Interviewer: What is the target, and where does the binder sit?

Designer: It is an archaeal DUF7718 domain-containing protein, possibly just one domain of it. The binder, a nanobody, sits where aromatic side chains on strands meet an acidic helical stretch and nearby loops. Nothing here is measured: the structures are computed, and each effect is judged by how a prediction model rates the interface.

Interviewer: The target sequence is: MADRERQQSWSEFLDSKRENILFVRFVFSQDFKSVEEFAVIYVSIMDDKTRQILRYDCSVFEGVHVHQFYKKPLAKKYLKMEKSFDAIEELVRTVREKWAVFLSEFKENRYI

The starting nanobody, numbered sequentially rather than by an antibody scheme, is: QVQLQESGGGLVQAGGSLRLSCAASGSISSKYSMGWYRQAPGKQRELVAHSYSSFFTIYADSVKGRFTISRDNAKNTVYLQMNSLKPEDTAVYYCNAGRYRTSSGSYDYWGQGTQVTVSS

Folding the sequences together gives this model.
């Protein structure tokens, strides 16, 4: 029986102290060949609070965009990316490579 | 144009192992998802394992822990290591390669299949 759930999610720690977490969620198309929605989210735990630092997402009706919670003023920016596994992989790689830079800017702008 | 060629099928006793290979020819990149599907007589083709990206692979529940998909991008080849085989695994196994995009061209290629028969 090829019974697959269309919604998939996972997470991984970005550091050894388990304070920085990458979450990924996506929804398969109905034929399970493509992606119709996704989110790639970087979260940091600081001072016992969970803070969203950066989120890439899209929906059936909205193209791929990014919420940059480390910017002032807060920014939402649309990206030239298709809803695809290629996009998810690229965005995951970006977070894995740059999460510490995003975190540093978040701390500087949220202050102190 | 991509052509897929499976190999490694055959007859094996229950509890045994087989390794299937699927070589892709033509213009295929590491951005293609690749996987294995199977079809037993009188049944619909079903997922066995599919590697959608470097971070995401799906296995059918019936094969989890027994089968492992792996990929050699330098050789444009995907493998299926099948351990602890059961008679219920008897089927024609098909290789699939695809690249699915919402606004660009989508590609979906299938191999001809290789028979796996598991005797009791």
């Amino acid at each position: 029986m090829a019974d697959r759930e269309r919604q998939q999610s996972w997470s991984e720690f970005l550091d050894s102290k388990r304070e920085n977490i990458l979450f990924v969620r996506f929804v398969f198309s109905q034929d399970f060949k493509s992606v119709e929605e996704f989110a790639v989210i970087y979260v940091s735990i600081m001072d016992d609070k969970t803070r969203q630092i950066l989120r890439y997402d899209c929906s059936v009706f909205e193209g791929v965009h990014v919420h940059q919670f480390y910017k002032k003023p807060l920014a939402k920016k649309y990206l030239k990316m298709e809803k695809s596994f290629d996009a998810i992989e690229e965005l995951v790689r970006t977070v894995r490579e740059k999460w510490a830079v995003f975190l540093s800017e978040f701390k500087e702008n949220r202050y102190i | 144009q991509v052509q897929l060629q499976e190999s490694g099928g055959g007859l094996v006793q229950a509890g045994g192992s087989l390794r299937l290979s699927c070589a892709a020819s033509g213009s295929i990149s590491s951005k293609y998802s690749m996987g294995w599907y199977r079809q037993a007589p009188g049944k619909q083709r079903e997922l066995v394992a599919h590697s959608y990206s470097s971070f995401f692979t799906i296995y059918a529940d019936s094969v989890k822990g027994r089968f492992t998909i792996s990929r050699d991008n330098a050789k444009n080849t995907v493998y299926l290591q099948m351990n602890s085989l059961k008679p219920e695994d008897t089927a024609v196994y098909y290789c699939n390669a695809g690249r699915y995009r919402t606004s660009s061209g989508s590609y979906d290629y299938w191999g001809q299949g290789t028979q796996v028969t598991v005797s009791s």

Each step mutates the parent, the best design so far. What does F56→S do?

Designer: The binder's F56, in CDR2, rests against the target's Q8, F26 and F28. The mutant comes out behind in the prediction. The model cannot place it reliably, probably because serine leaves that aromatic patch uncovered.

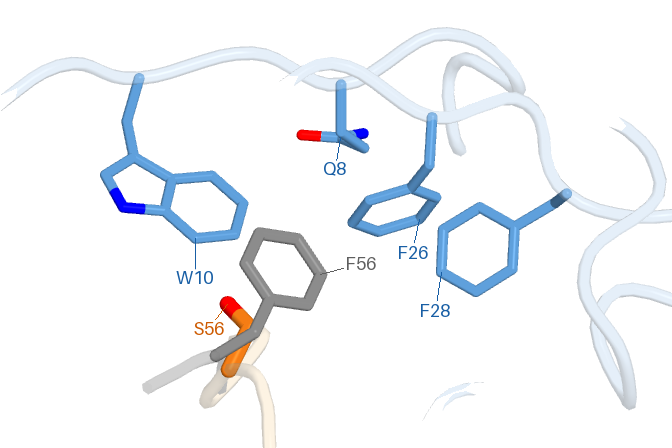
F56→S laid onto the parent's pose near Q8, W10, F26 and F28, with the old side chain gray, the new one orange and target residues blue. Dashes in these pictures mark polar contacts in a single prediction; a bond that most other predictions lack is treated as absent in the text.

Interviewer: And S104→P, in CDR3?

Designer: That serine hydrogen-bonds to the target's E82. Predicted binding is reduced, and the pose is uncertain. Proline has no backbone NH and restricts the chain, which may distort the loop.

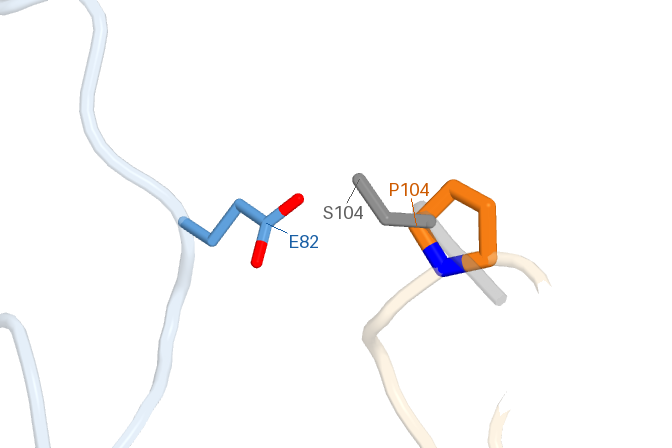
S104→P beside the target's E82.

Interviewer: What about S53→V?

Designer: This CDR2 serine only grazes the target's E89. Valine comes out ahead in the prediction, giving a new parent. It lies against the target's F85, plausibly adding nonpolar contact that serine could not supply.

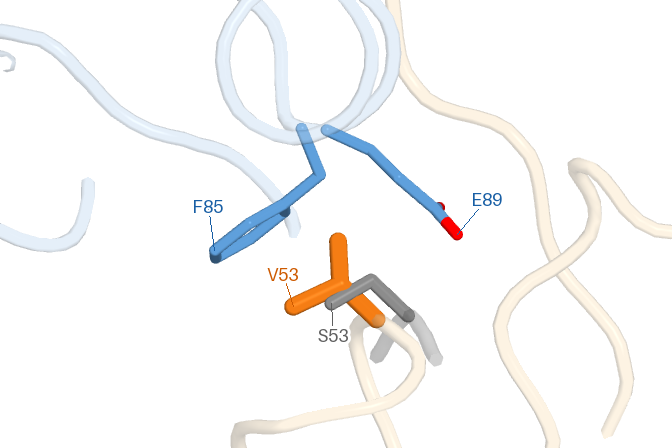
S53→V with the target's F85 and E89.

Interviewer: How does R101→E fare?

Designer: The CDR3 arginine lightly brushes the target's E82 and D86. By the model, the mutant is far less likely to bind. No dependable pose emerges, but trading a positive charge for a negative one near these acids could bring repulsion.

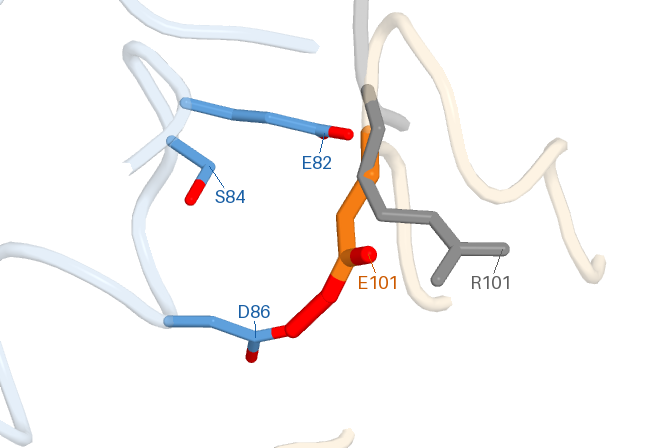
R101→E with the target's E82, S84 and D86.

Interviewer: What happens with F56→I?

Designer: In this parent, the ring leans on the target's F26. Predicted binding is reduced. Isoleucine reaches the target's W10, F26 and F85, while the binder's framework L47 loses the target's R4. Being hydrophobic seems insufficient here; the flat ring may matter.

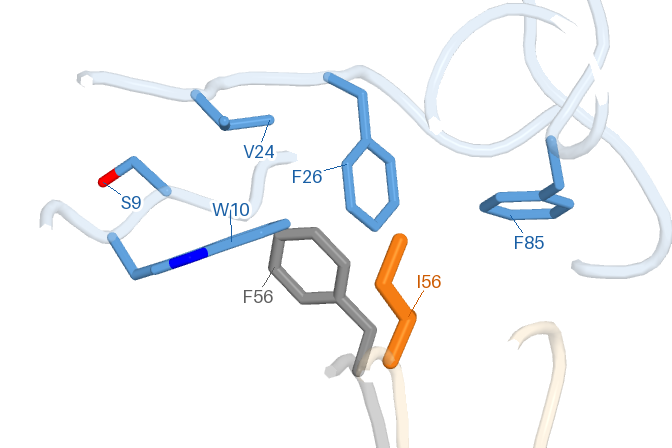
F56→I among the target's S9, W10, V24, F26 and F85.

Interviewer: And G98→F?

Designer: This CDR3 glycine makes no consistent contact with the target. The mutant falls far behind in the prediction and cannot be positioned with confidence. A bulky ring may crowd the base of the loop.

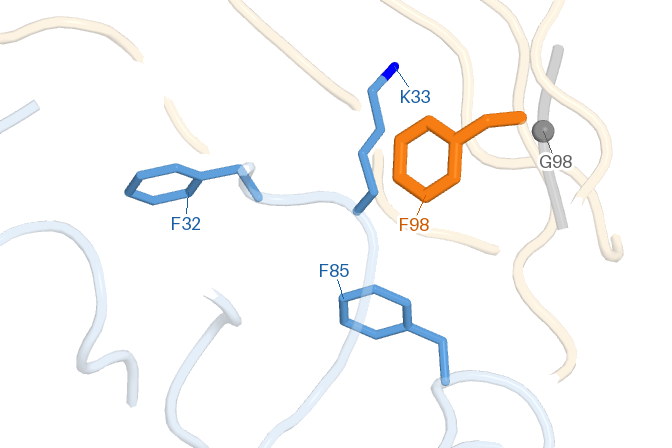
G98→F near the target's F32, K33 and F85.

Interviewer: What does S104→D do?

Designer: The serine hydrogen-bonds to the target's E82 through both side chain and backbone. Predicted binding is improved, and aspartate is carried forward. It has no lasting target contact, so the contacts don't explain the gain. Those hydrogen bonds appear dispensable, suggesting that proline's problem is loop shape.

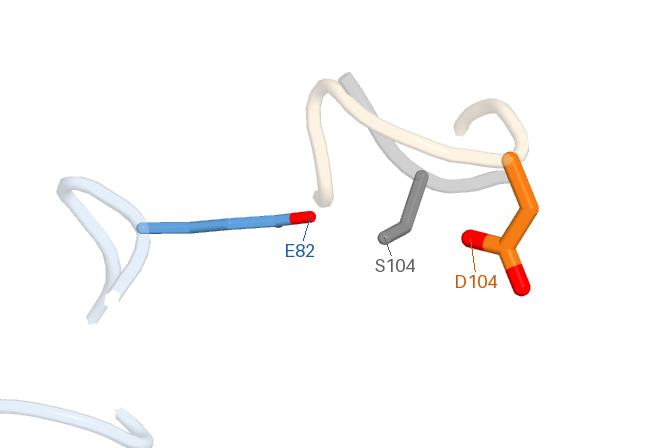
S104→D beside the target's E82.

Interviewer: How about F56→I on this parent?

Designer: Here the phenylalanine touches the target's Q8, F26 and F28. The mutant comes out behind in the prediction. Isoleucine meets F26 and F85 instead, the binder's F55 trades the target's V24 for E89, and the binder's Y52 and I58 both lose the target's R4. The ring probably helps seat CDR2 as a whole.

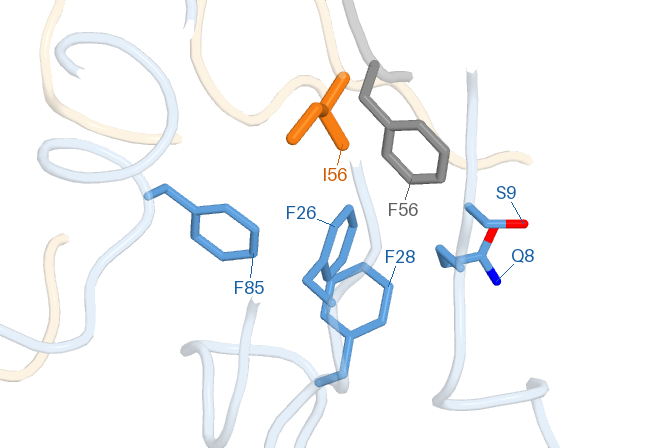
F56→I among the target's Q8, S9, F26, F28 and F85.

Interviewer: And G98→F in this background?

Designer: The glycine still has no regular partner on the target. Predicted binding is greatly reduced, again without a trustworthy pose. The loop may need either the space or the backbone freedom that glycine provides.

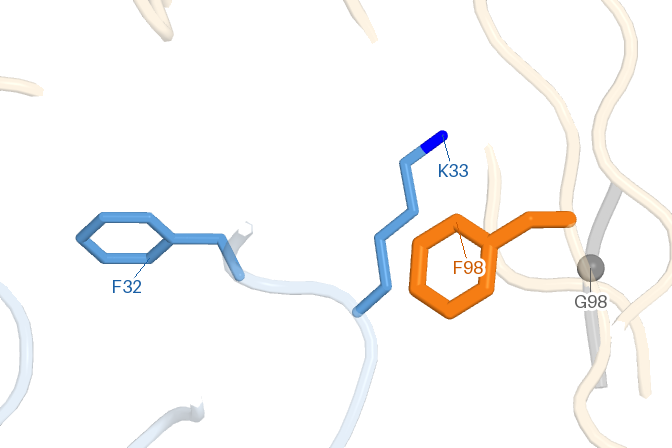
G98→F near the target's F32 and K33.

Interviewer: What about Y100→N?

Designer: This CDR3 tyrosine lies along the target's K33. The model finds the mutant much less likely to bind and leaves its placement unresolved. An aromatic face suits lysine's long chain, and a short amide probably cannot substitute.

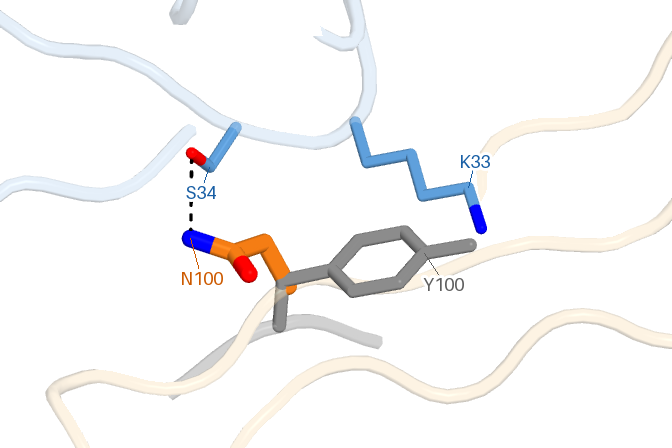
Y100→N with the target's K33 and S34.

Interviewer: How does S54→G turn out?

Designer: The CDR2 serine holds the target's E89 with side-chain and backbone hydrogen bonds. Predicted binding drops sharply, with no clear pose. Glycine removes the hydroxyl and loosens the backbone, and either could undo that hold.

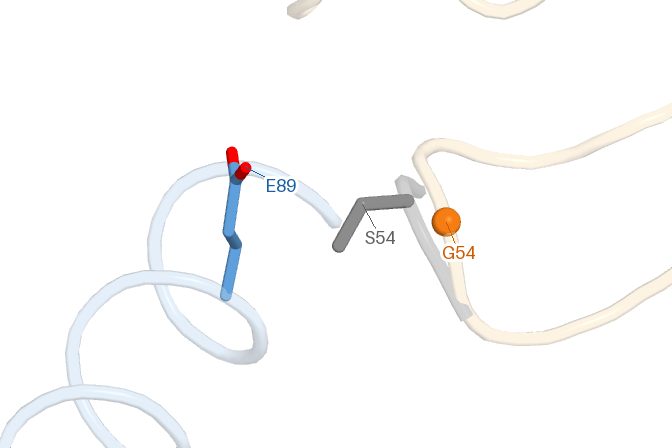
S54→G beside the target's E89.

Interviewer: And T102→Y?

Designer: The backbone of this CDR3 threonine hydrogen-bonds to the target's E82. Tyrosine comes out far behind in the prediction. There is no reliable structure to explain why, though the large ring might displace that backbone.

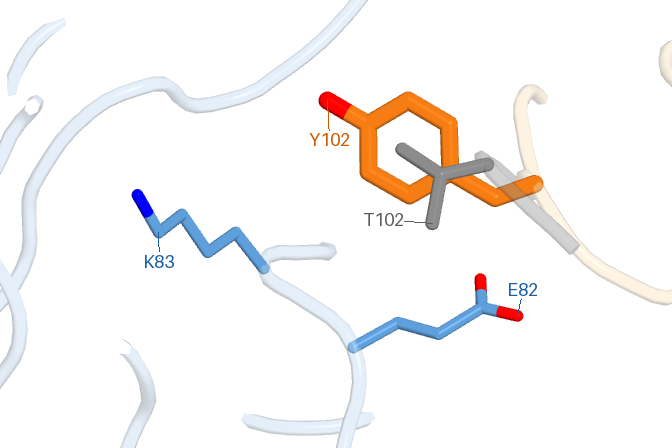
T102→Y with the target's E82 and K83.

Interviewer: What does I58→L do?

Designer: The CDR2 isoleucine sits against the target's R4 and F28. Predicted binding is greatly improved, and this becomes the parent. Leucine keeps both contacts and adds the target's F32. The binder's R101 gains the target's S34, while the binder's Y52 loses its hydrogen bond to R4. Branching farther from the backbone apparently fits this aromatic corner better.

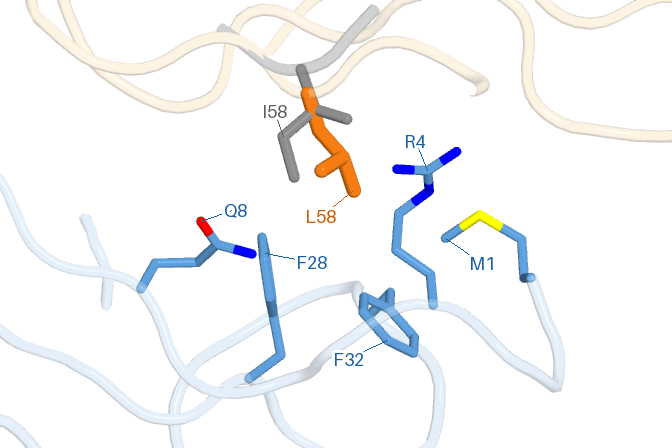
I58→L among the target's M1, R4, Q8, F28 and F32.

Interviewer: What about F55→D?

Designer: This CDR2 ring nestles against the target's W10, V24 and V92. By the model, the mutant is far less likely to bind, and its position is uncertain. Burying a charge among nonpolar side chains would probably be costly.

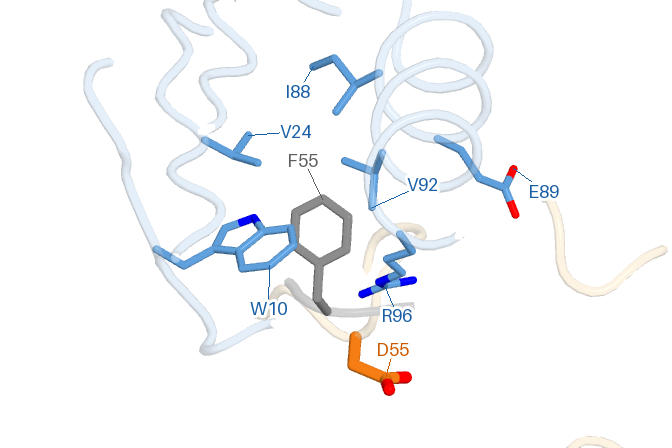
F55→D among the target's W10, V24, I88, E89, V92 and R96.

Interviewer: And Y100→E?

Designer: The tyrosine still rests on the target's K33. The mutant lands far behind in the prediction. Rather than pairing with that lysine, glutamate touches the target's S84 and F85 and hydrogen-bonds to the backbone of F85 and D86, close to D86's negative charge. The binder's K31 gains contact with D86, but its R99 loses a salt bridge there, and its R101 loses the target's S34 and V35. As with asparagine, losing the ring probably hurts, and repulsion may add to it.

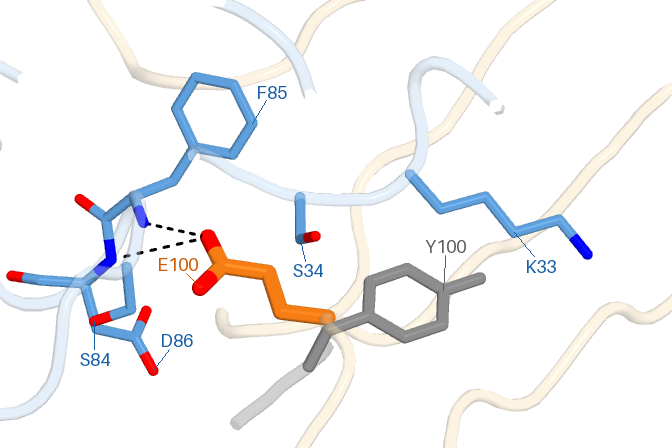
Y100→E with the target's K33, S34, S84, F85 and D86.

Interviewer: How does R101→F fare?

Designer: The arginine now touches the target's S34 and hydrogen-bonds to the backbone of V35 and K83. Predicted binding is heavily reduced, and the model settles on no convincing arrangement. Neither phenylalanine nor glutamate has a side chain that donates hydrogen bonds, so arginine's reach and positive donor group likely matter.

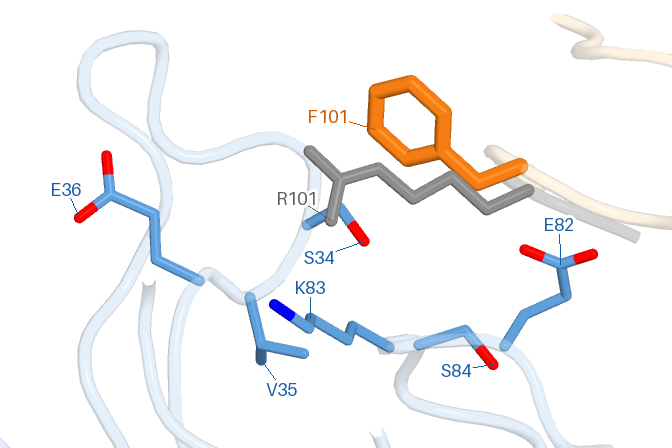
R101→F among the target's S34, V35, E36, E82, K83 and S84.

Interviewer: What about V53→T?

Designer: The valine contacts the target's F85 and E89. Predicted binding is essentially unchanged, so the parent stays. Threonine keeps the F85 contact, probably because it shares valine's branched shape.

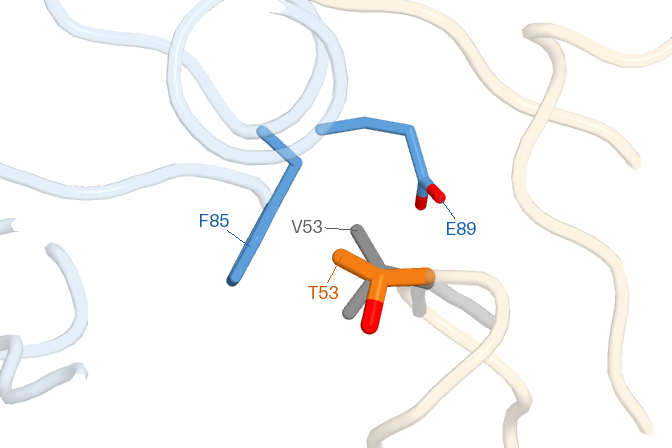
V53→T with the target's F85 and E89.

Interviewer: And V53→A?

Designer: This shortens the same valine against F85 and E89. Alanine comes out far behind in the prediction. It loses F85 and only skims E89, while the binder's F55 shifts from the target's V24 and V92 to E89. Taken with serine and threonine, this suggests that a small branched side chain both reaches F85 and helps position F55.

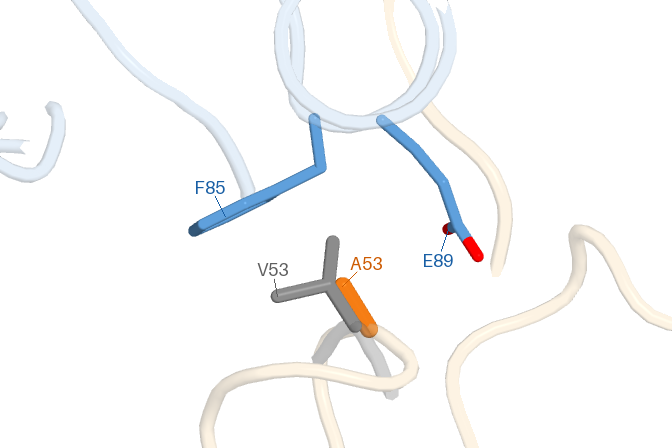
V53→A with the target's F85 and E89.

Interviewer: Which design is best overall?

Designer: The one with S53→V + I58→L + S104→D. It comes out far ahead of the start in the prediction, although the modelled interface is only moderately confident. Its sequence is: QVQLQESGGGLVQAGGSLRLSCAASGSISSKYSMGWYRQAPGKQRELVAHSYVSFFTLYADSVKGRFTISRDNAKNTVYLQMNSLKPEDTAVYYCNAGRYRTSDGSYDYWGQGTQVTVSS

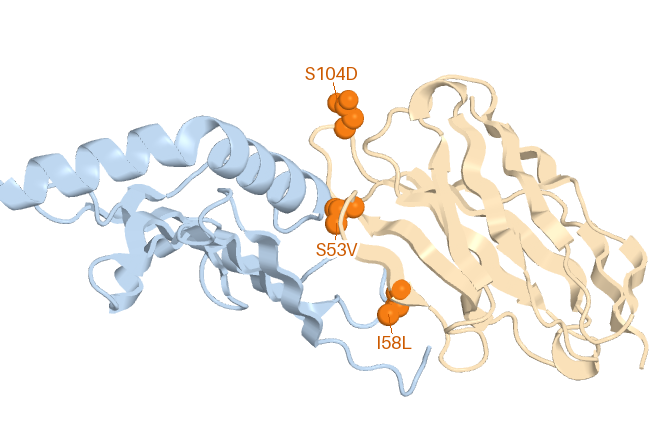
The final complex, with the target pale blue, the binder pale orange and the side chains that differ from the start as orange spheres.

Interviewer: So what does this target want from a binder?

Designer: The predictions favor a closely fitted, largely hydrophobic CDR2. That means phenylalanine at 55 against the target's W10, V24 and V92, phenylalanine at 56 against Q8, F26 and F28, and leucine at 58 against R4, F28 and F32. Valine or threonine at 53 covers the target's F85, and serine at 54 hydrogen-bonds to E89.

In CDR3, they favor tyrosine at 100 along the target's K33 and arginine at 101 reaching its backbone, with glycine at 98, threonine at 102 and aspartate at 104 perhaps shaping the loop. The binder's Y52 also lies against the target's F28 and F85, and its R99 and D108 form salt bridges with D86 and K33, though no step tests these three.

The predictions argue against removing the rings at 55, 56 or 100, shrinking 53 or 54, adding rings at 98, 101 or 102, and using proline at 104. Negative charge is disfavored at 55, 100 and 101, even though it is favored at 104, where it makes no sustained contact with the target.